# Mutating a minibinder against a DUF2267 protein

The starting design was a 79-residue helical minibinder, modelled against a DUF2267 domain-containing protein from Ktedonobacterales. The target sequence may represent one domain of that protein.

Target: MKTAELVKEVMHRAGLNSRIQAENAIRATLETISEHLTPEEAENFSAQLPPELASYMQQPFSGVAERFALAEFFERVSQREGIGLQAATFHARAVAAVVAEAITVGQVEHLRAQLPRDIAQLFNVQNAGEIPELKQ

Starting design: MDEEFEKFIEIFKEEADEAEDIKQLLALGLLEFWNFFPEMPNAFSDETYEKLYNEGSPESAKELAELFKEAYLEYEEEQ

The two are predicted to dock like this:
């Protein structure tokens, strides 16, 4: 998938008029996901992303396998983005939806299996691969 | 009432029966709401969200269900 096309789709889904805002939403969401994963899981998931986006899951805190509930997930996204909780939830859901639509069903299923059930709900298997042009 | 909203609210009520705190219920409810209605930009005002998040109680599930209904109906009127 191409970085520019993923950012553009997130802008549309999150109602953002700024590429920088969309990139910040993507960063906040991916960084927070990477805290849930082991190092191997974070590496495996990030390998499916363009290099710029993959770097958000290759941070010093990535792969610490920290356990936290969905509410804390959104609090961390909100803090990383510097916005309110409801908006951060909408952004994180939009980012996760776009990512799921850009990868295969099998890749979405693999990711969901690595996450707690409440966090896994961010990634909808039914929409996997619905935007084929993002898979580049 | 739209069939899709009725499906959402049924799932939300099941989540409310299982949720141990309001923060988790809000997170799950919003996520499910936007899974059904991904084009609705806001479910609640930020003030309402923060109040429910910080001050909510077991009875907040009924109030939250009504707030989702109001958000849905406002969106339908704008279409």
């Amino acid at each position: 998938m191409k970085t520019a096309e993923l950012v553009k789709e997130v802008m549309h889904r999150a109602g953002l008029n700024s590429r920088i805002q969309a990139e910040n939403a993507i960063r906040a969401t991916l960084e927070t996901i990477s805290e849930h994963l082991t190092p191997e899981e974070a590496e495996n998931f990030s390998a499916q992303l363009p290099p710029e986006l993959a770097s958000y899951m290759q941070q010093p805190f990535s792969g610490v396998a920290e356990r936290f509930a969905l509410a804390e997930f959104f609090e961390r996204v909100s803090q990383r983005e510097g916005i309110g909780l409801q908006a951060a939830t909408f952004h994180a859901r939009a980012v996760a939806a776009v990512v799921a639509e850009a990868i295969t069903v099998g890749q979405v299923e693999h990711l969901r299996a690595q996450l707690p059930r409440d966090i896994a709900q961010l990634f909808n298997v039914q929409n996997a691969g619905e935007i084929p042009e993002l898979k580049q | 009432m739209d069939e899709e909203f009725e499906k959402f609210i049924e799932i939300f009520k099941e989540e409310a029966d299982e949720a141990e705190d309001i923060k988790q219920l809000l997170a799950l409810g919003l996520l499910e709401f936007w899974n059904f209605f991904p084009e609705m930009p806001n479910a609640f005002s930020d003030e309402t969200y923060e109040k429910l998040y910080n001050e909510g109680s077991p009875e907040s599930a009924k109030e939250l269900a009504e707030l989702f209904k109001e958000a849905y109906l406002e969106y339908e009127e704008e279409q």

The binder sat on the target through helix 2, helix 3 and the loop between them. On helix 2, Q24 hydrogen-bonded to target D118 and the backbone of L70 and A71. Binder A27 lay against target L70, A71 and F74, and binder L28 against target L70 and D118. Farther along, binder L31, W34 and N35 gathered around target R93. The loop backbone and binder D46 hydrogen-bonded to target Q86, while Y49 and Y53 of helix 3 met target L85.

All structures and effects here were computed, reflecting how a structure prediction model rated the interface, and none was confirmed by experiment. Each mutant was made from the current lead, initially the starting design, and all mutations were in the binder.

## E32→Q

E32, on helix 2, only grazed target Q121. The E32→Q mutant was predicted to bind about as strongly as the current lead and was not kept. Its amide formed a hydrogen bond to target Q121, which may have done little more than replace a bond to water.

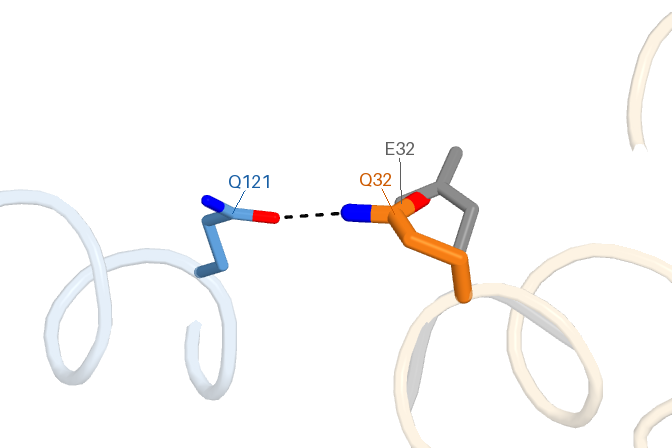
E32→Q beside target Q121, with the old side chain gray, the new one orange and the target residue blue. Dashes in these pictures mark polar contacts in a single prediction; the text follows the consensus of the predictions, so the two can differ.

## P41→E

Loop residue P41 made marginal contact with target F90. With glutamate there, predicted affinity stayed level, and the lead was unchanged. E41 rested against target F90, but binder D46 lost its hydrogen bond to target Q86, so gain and loss may have cancelled.

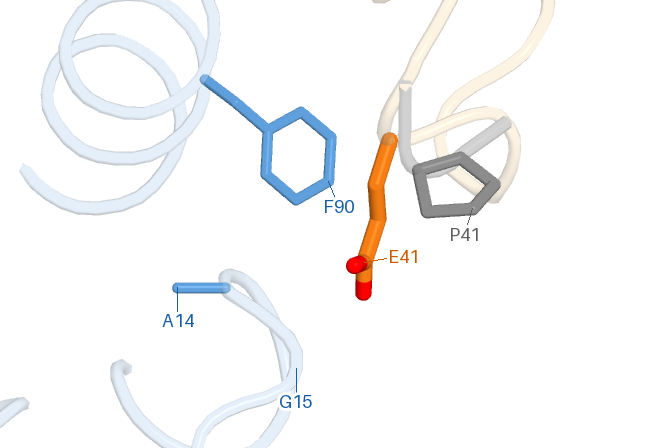
P41→E with target A14, G15 and F90.

## K23→M + A27→V

On helix 2, K23 skimmed target A71 and E75, and A27 nestled against target L70, A71 and F74. The modelled interface was likely worse than the current lead's, and the pair was dropped. M23 met target A71, and V27 retained target L70 and F74. However, binder Q24 lost its bonds to the target backbone, and L31 left target Q121. The branched valine may have held the helix away, though neither mutation was tested alone.

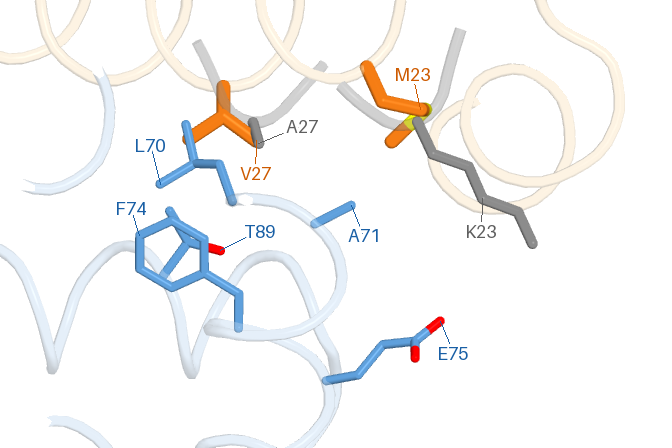
K23→M + A27→V with target L70, A71, F74 and E75.

## W34→L + A43→H + Y53→N

W34 on helix 2 covered target Q86, T89, F90 and R93. The loop backbone at A43 bonded to target Q86, and Y53 on helix 3 touched target L85 and hydrogen-bonded to E75. The computed outcome was strongly negative for binding, so the lead stayed. No reliable pose emerged. Removing two large aromatic side chains was a plausible cause, but the three effects could not be separated.

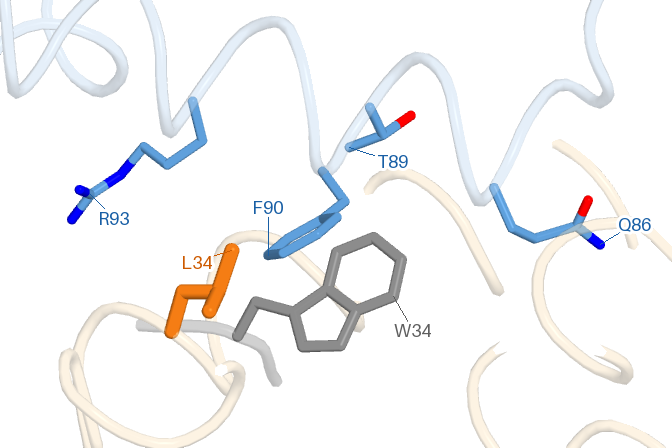
W34→L with target Q86, T89, F90 and R93.

## L28→Y

L28, on helix 2, lay against target L70 and D118. L28→Y weakened predicted binding and was set aside. The tyrosine only brushed target L70 and Q121. Binder L30 gained contact with target Q86, but the hydrogen bonds from binder Q24 to target D118 and binder D46 to target Q86 disappeared, as did L31's contact with target L122. The larger, rigid ring probably fitted poorly and disturbed its neighbours.

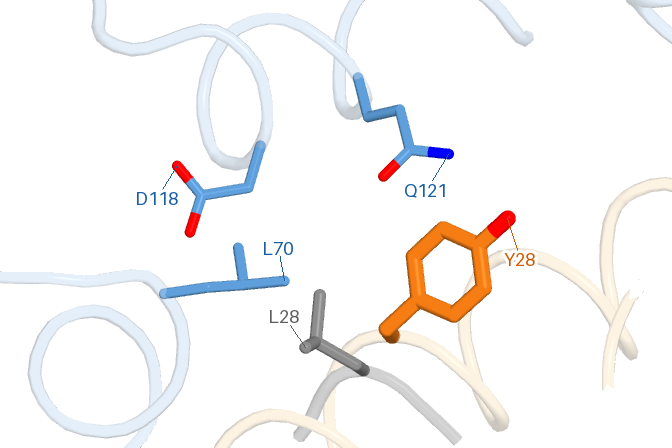
L28→Y with target L70, D118 and Q121.

## Q24→N + L31→F + Y49→E

On helix 2, Q24 bonded to target L70, A71 and D118, and L31 touched target R93, Q121 and L122. Y49 on helix 3 covered target L85 and Q86. The mutant was expected to bind less strongly and was not kept. F31 added contacts with target L70 and F74, and E49 bonded to the target backbone at L85 and Q86. N24, one methylene shorter than glutamine, merely touched target A71. Its lost hydrogen bonds may have outweighed those gains, although no single mutation could be blamed.

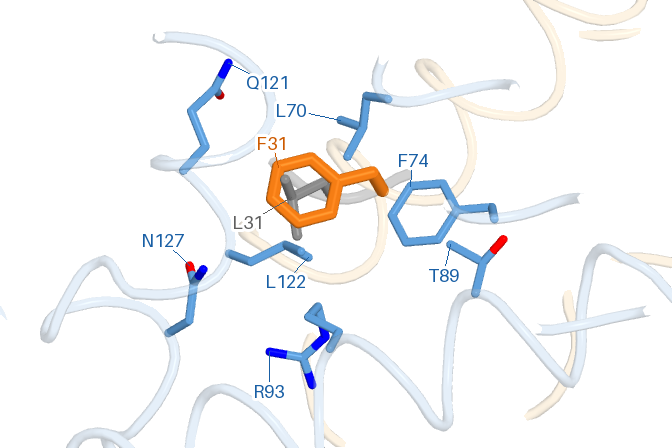
L31→F among target L70, F74, R93, Q121 and L122.

## K23→F + E50→L

K23 lay at the fringe of target A71 and E75, while E50 on helix 3 had no stable partner on the target. Predicted affinity fell sharply relative to the current lead, and both mutations were discarded. The binder could not be placed with confidence. A rigid ring at position 23 may have crowded the interface edge, though removing E50 could also have mattered.

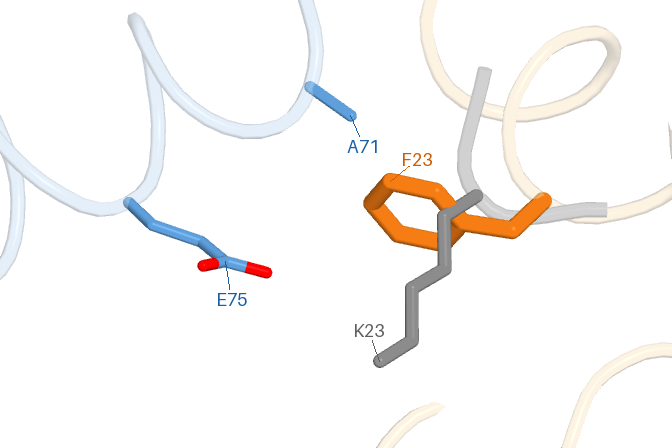
K23→F laid onto the earlier design's pose, beside target A71 and E75.

## Y49→K

Y49, on helix 3, rested on target L85 and Q86. The interface predicted for Y49→K was worse than that of the current lead, so tyrosine stayed. Lysine found no lasting contact, and the binder moved. Target Q86 lost its packing with binder W34 and its bonds to the loop backbone at A43 and F44. The ring probably supplied a broad supporting surface that a flexible, charged chain could not.

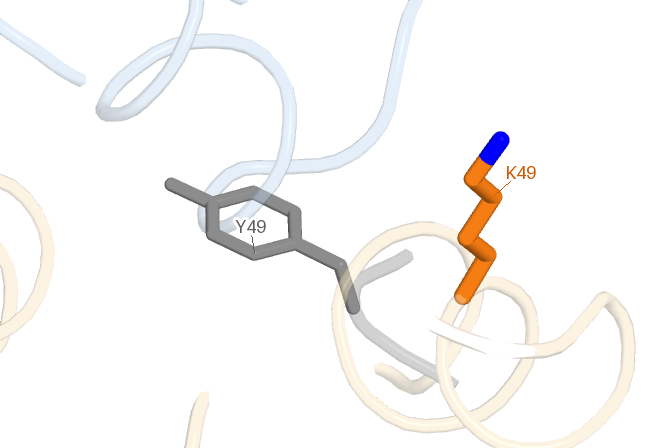
Y49→K, with the old binder laid onto the new pose.

## A43→R + F44→D

Both loop residues hydrogen-bonded to target Q86 through their backbones. Computed against the current lead, the outcome was flat for binding, and the pair was not adopted. Neither new residue held on to the target, and the binder settled differently. Binder M40 now met target A87 and F90, and binder E50 bonded to the backbone of target L85, which perhaps compensated.

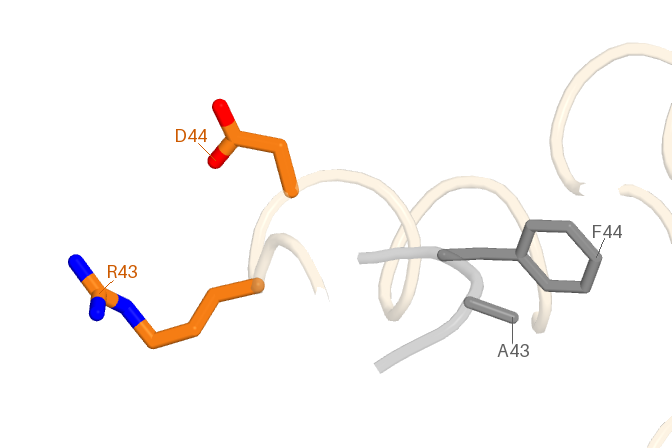
A43→R + F44→D, with the old binder laid onto the new pose.

## L31→V

L31, on helix 2, contacted target R93, Q121 and L122. L31→V had essentially no effect on predicted binding, and leucine was retained. Valine touched target F74 and L122, while binder W34 lost contact with target Q86. A smaller hydrophobic side chain apparently served this site about equally well.

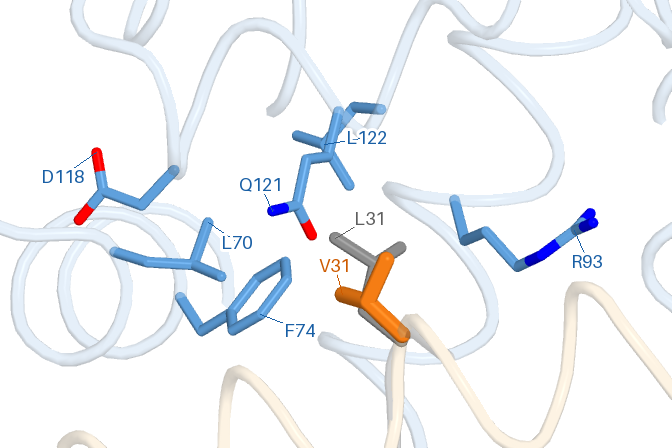
L31→V with target F74, R93, Q121 and L122.

## K23→W

K23, in light contact with target A71 and E75, was now changed alone. The K23→W mutant was predicted to bind far less strongly and was rejected. It gave no dependable pose from which to read contacts. Together with the phenylalanine mutant, it suggested that this part of helix 2 had little room for an aromatic ring, however little the lysine touched.

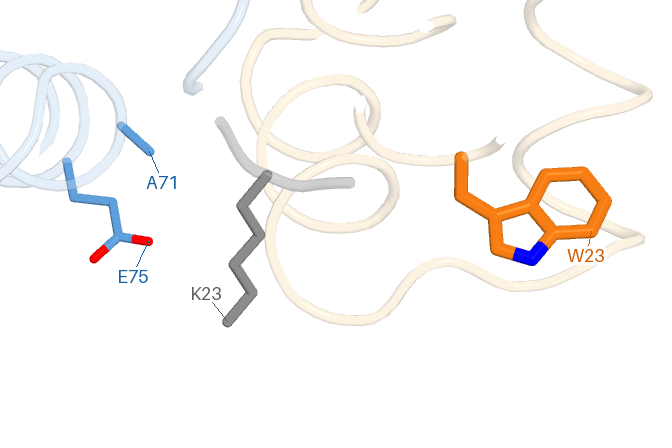
K23→W laid onto the earlier design's pose, beside target A71 and E75.

## D46→E

D46, on helix 3, hydrogen-bonded to target Q86. For D46→E, predicted affinity rose, and the mutant became the current lead. E46 lay against target G84 and Q86 and bonded to the backbone of L85, Q86 and A87. Those residues begin a target helix, where free backbone NH groups suit a carboxylate, and the extra methylene probably brought the charge within reach.

Binder E50 also gained a bond to the backbone of target L85, and binder I11 and F44 settled against target L134 and Q86, respectively. Binder L31 lost target Q121, and A43 lost its bond to target Q86.

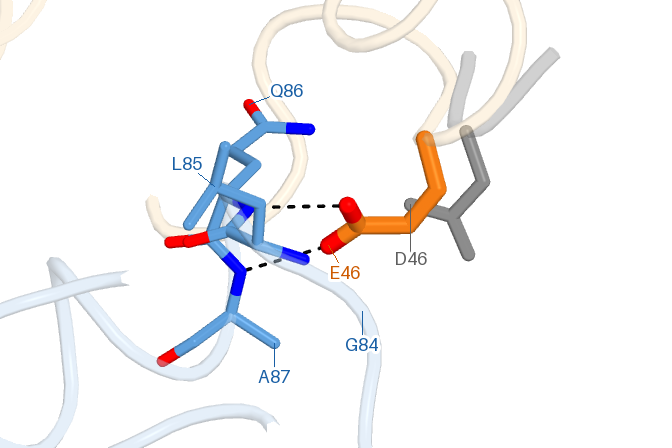
D46→E with target G84, L85, Q86 and A87.

## A27→H + L28→T + P41→M

On helix 2, A27 fitted against target L70, A71 and F74, and L28 against target L70. Loop residue P41 now rested on target F90. The modelled interface was likely much worse than the current lead's, and the mutant was dropped. No trustworthy pose was found. Crowding by histidine at position 27 would agree with the earlier valine result, but both came with other mutations.

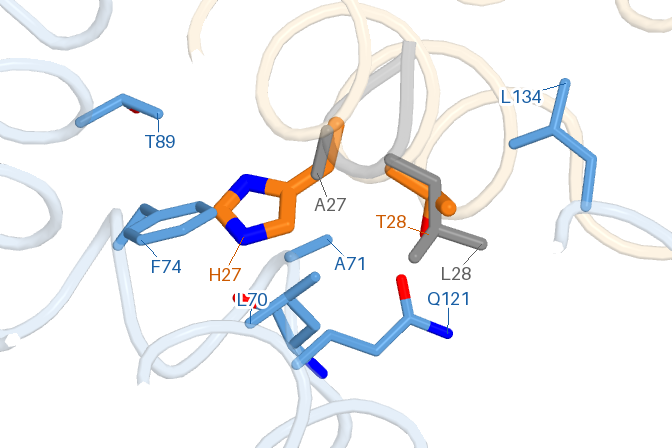
A27→H + L28→T laid onto the earlier design's pose, near target L70, A71 and F74.

## D2→S + I11→E + F36→M

D2, in the N-terminal loop, had no persistent target contact. I11 on helix 1 touched target L134 and K135, and F36 on helix 2 touched target G129. The computed outcome was positive for binding, and all three mutations entered the current lead. None of the new side chains steadily engaged the target. Binder L31 traded target F74 for Q121, and W34 stopped packing against target R93. These contacts did not explain the gain.

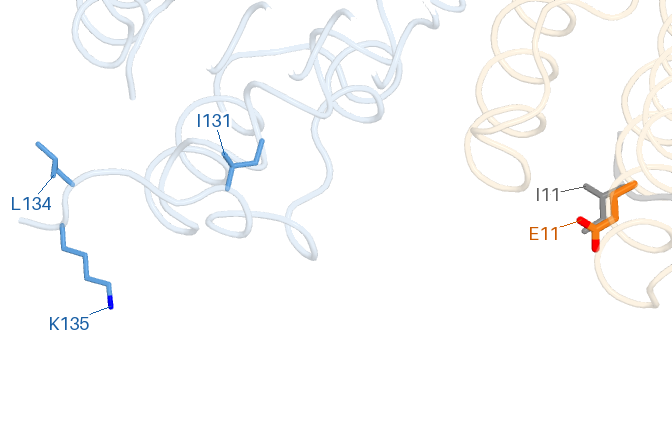
I11→E with target I131, L134 and K135.

## Y53→S

Y53, on helix 3, spanned target A71, E75 and L85 and hydrogen-bonded to E75. Y53→S greatly weakened predicted binding and was not kept. Serine scarcely reached target L85, and a new salt bridge from binder K23 to target E75 did not make up the loss. A hydroxyl was apparently insufficient without the ring's reach and packing surface.

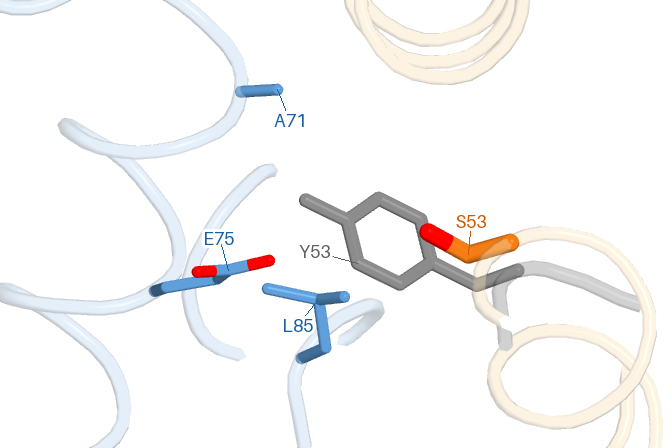
Y53→S with target A71, E75 and L85.

## L28→M + Y53→R

L28 on helix 2 touched target L70, while Y53 bridged target A71, E75 and L85. This mutant was expected to bind much less strongly, leaving the lead unchanged. R53 formed a salt bridge with target E75 and still met L85, but M28 only grazed target L70 and Q121. Binder W34 and N35 lost their hydrogen bonds to target R93, as did binder E50 to target L85. Charge pairing seemed a poor substitute for the ring, though methionine may have shared the cost.

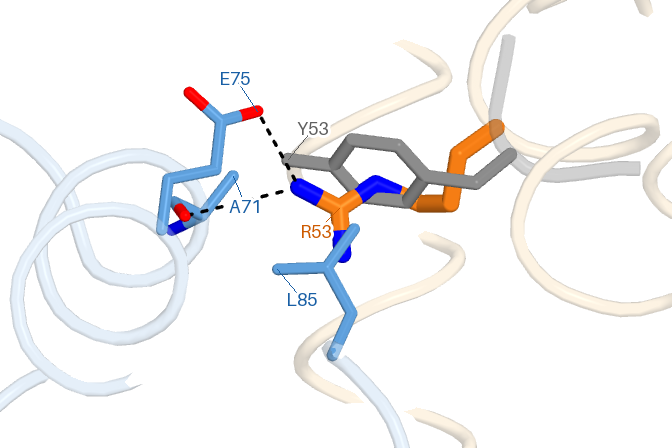
Y53→R with target A71, E75 and L85.

## E32→Q + W34→F

On helix 2, E32 had no steady partner, while W34 covered target Q86, T89 and F90 and bonded through its backbone to target R93. Predicted affinity rose, and this mutant became the current lead. In a shifted pose, F34 preserved the tryptophan's contacts, Q32 met target P132, and binder L31 regained target F74. The smaller ring may have let the helix seat better. E32→Q had been neutral alone, which pointed toward F34, but that test used an earlier lead and left a joint effect possible.

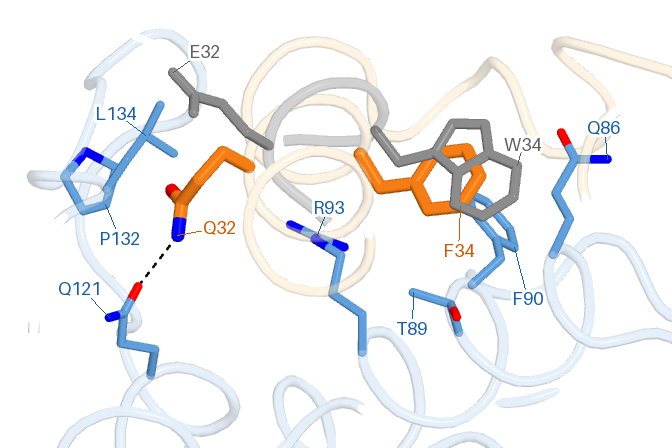
E32→Q + W34→F with target Q86, T89, F90, R93 and P132.

## F44→L + E50→Y + Y53→K

Loop residue F44 touched and hydrogen-bonded to target Q86, and E50 on helix 3 did likewise with target L85. Y53 bonded to target E75 and the backbone of A71 while also covering L85. The predicted interface was far worse than the current lead's, and the mutant was discarded. None of the new residues kept a stable contact. The binder moved, Q24 lost its bond to target L70, and Y49 left target Q86. Losing Y53 was a likely contributor, given the serine result.

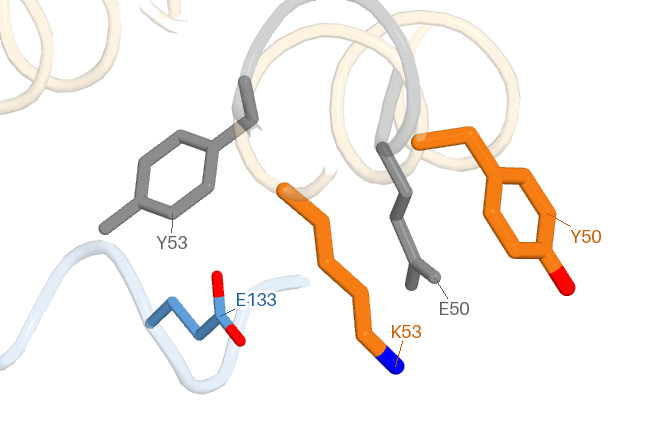
E50→Y + Y53→K near target E133, with the old binder laid onto the new pose.

## E4→T + F44→L

E4 on helix 1 brushed target G129 and I131, and loop residue F44 both packed against and bonded to target Q86. Computed against the current lead, binding was about level, and the pair was not adopted. T4 lay against target E130 and I131, while L44 kept only the backbone bond to target Q86. Either the ring mattered little or the threonine offset its loss.

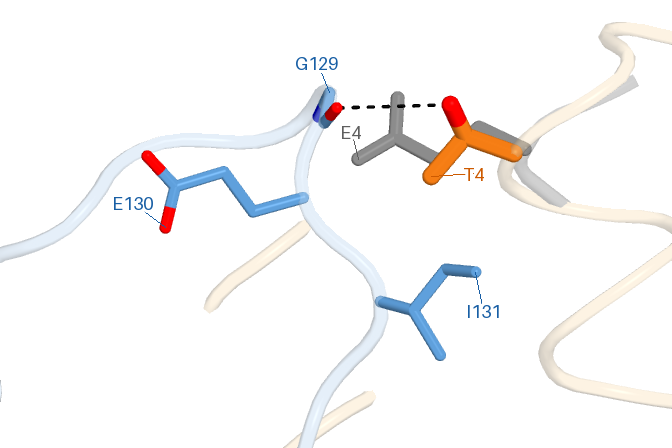
E4→T with target G129, E130 and I131.

## The final design

The best design carried D2→S + I11→E + E32→Q + W34→F + F36→M + D46→E. It was predicted to bind far better than the starting design, and its interface was modelled with confidence.

Final design: MSEEFEKFIEEFKEEADEAEDIKQLLALGLLQFFNMFPEMPNAFSEETYEKLYNEGSPESAKELAELFKEAYLEYEEEQ

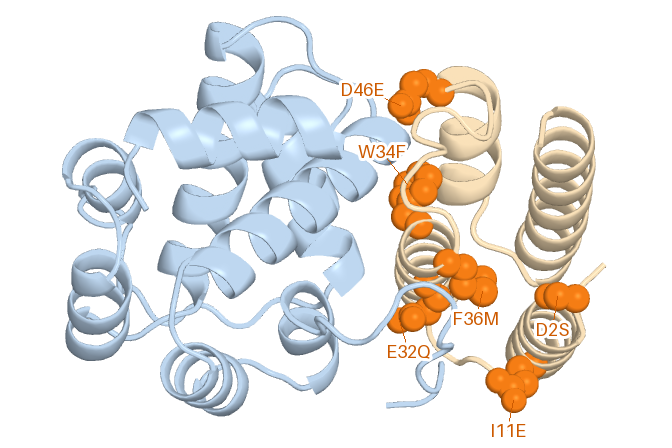
The final complex, with the target pale blue, the binder pale orange and side chains that differ from the start as orange spheres.

## What this target wants from a binder

On binder helix 3, the predictions favored glutamate at 46, long enough to reach the target backbone at L85, Q86 and A87. This was the only gain traced to a single mutation. They also favored tyrosine at 49, over target L85 and Q86, and especially at 53, across target A71, E75 and L85. Every mutant that replaced Y53 fared far worse.

On binder helix 2, the favored design kept glutamine at 24 to bond with target L70, A71 and D118, a small alanine at 27, and leucine at 28 against target L70. Position 31 accepted leucine or valine. An aromatic ring at 34 covered target Q86, T89 and F90, with phenylalanine doing best alongside Q32. Binder N35 bonded to target R93 but was never varied. The binder's loop was more forgiving, tolerating some replacements at 41, 43 and 44.

The predictions argued against aromatic rings at binder position 23, tyrosine at 28, lysine at 49 and any of the tested substitutes at 53. More tentatively, since these came with other mutations, they disfavored shortening Q24 or enlarging A27. A new hydrogen bond or salt bridge did not by itself signal better predicted binding, particularly when established contacts were lost elsewhere.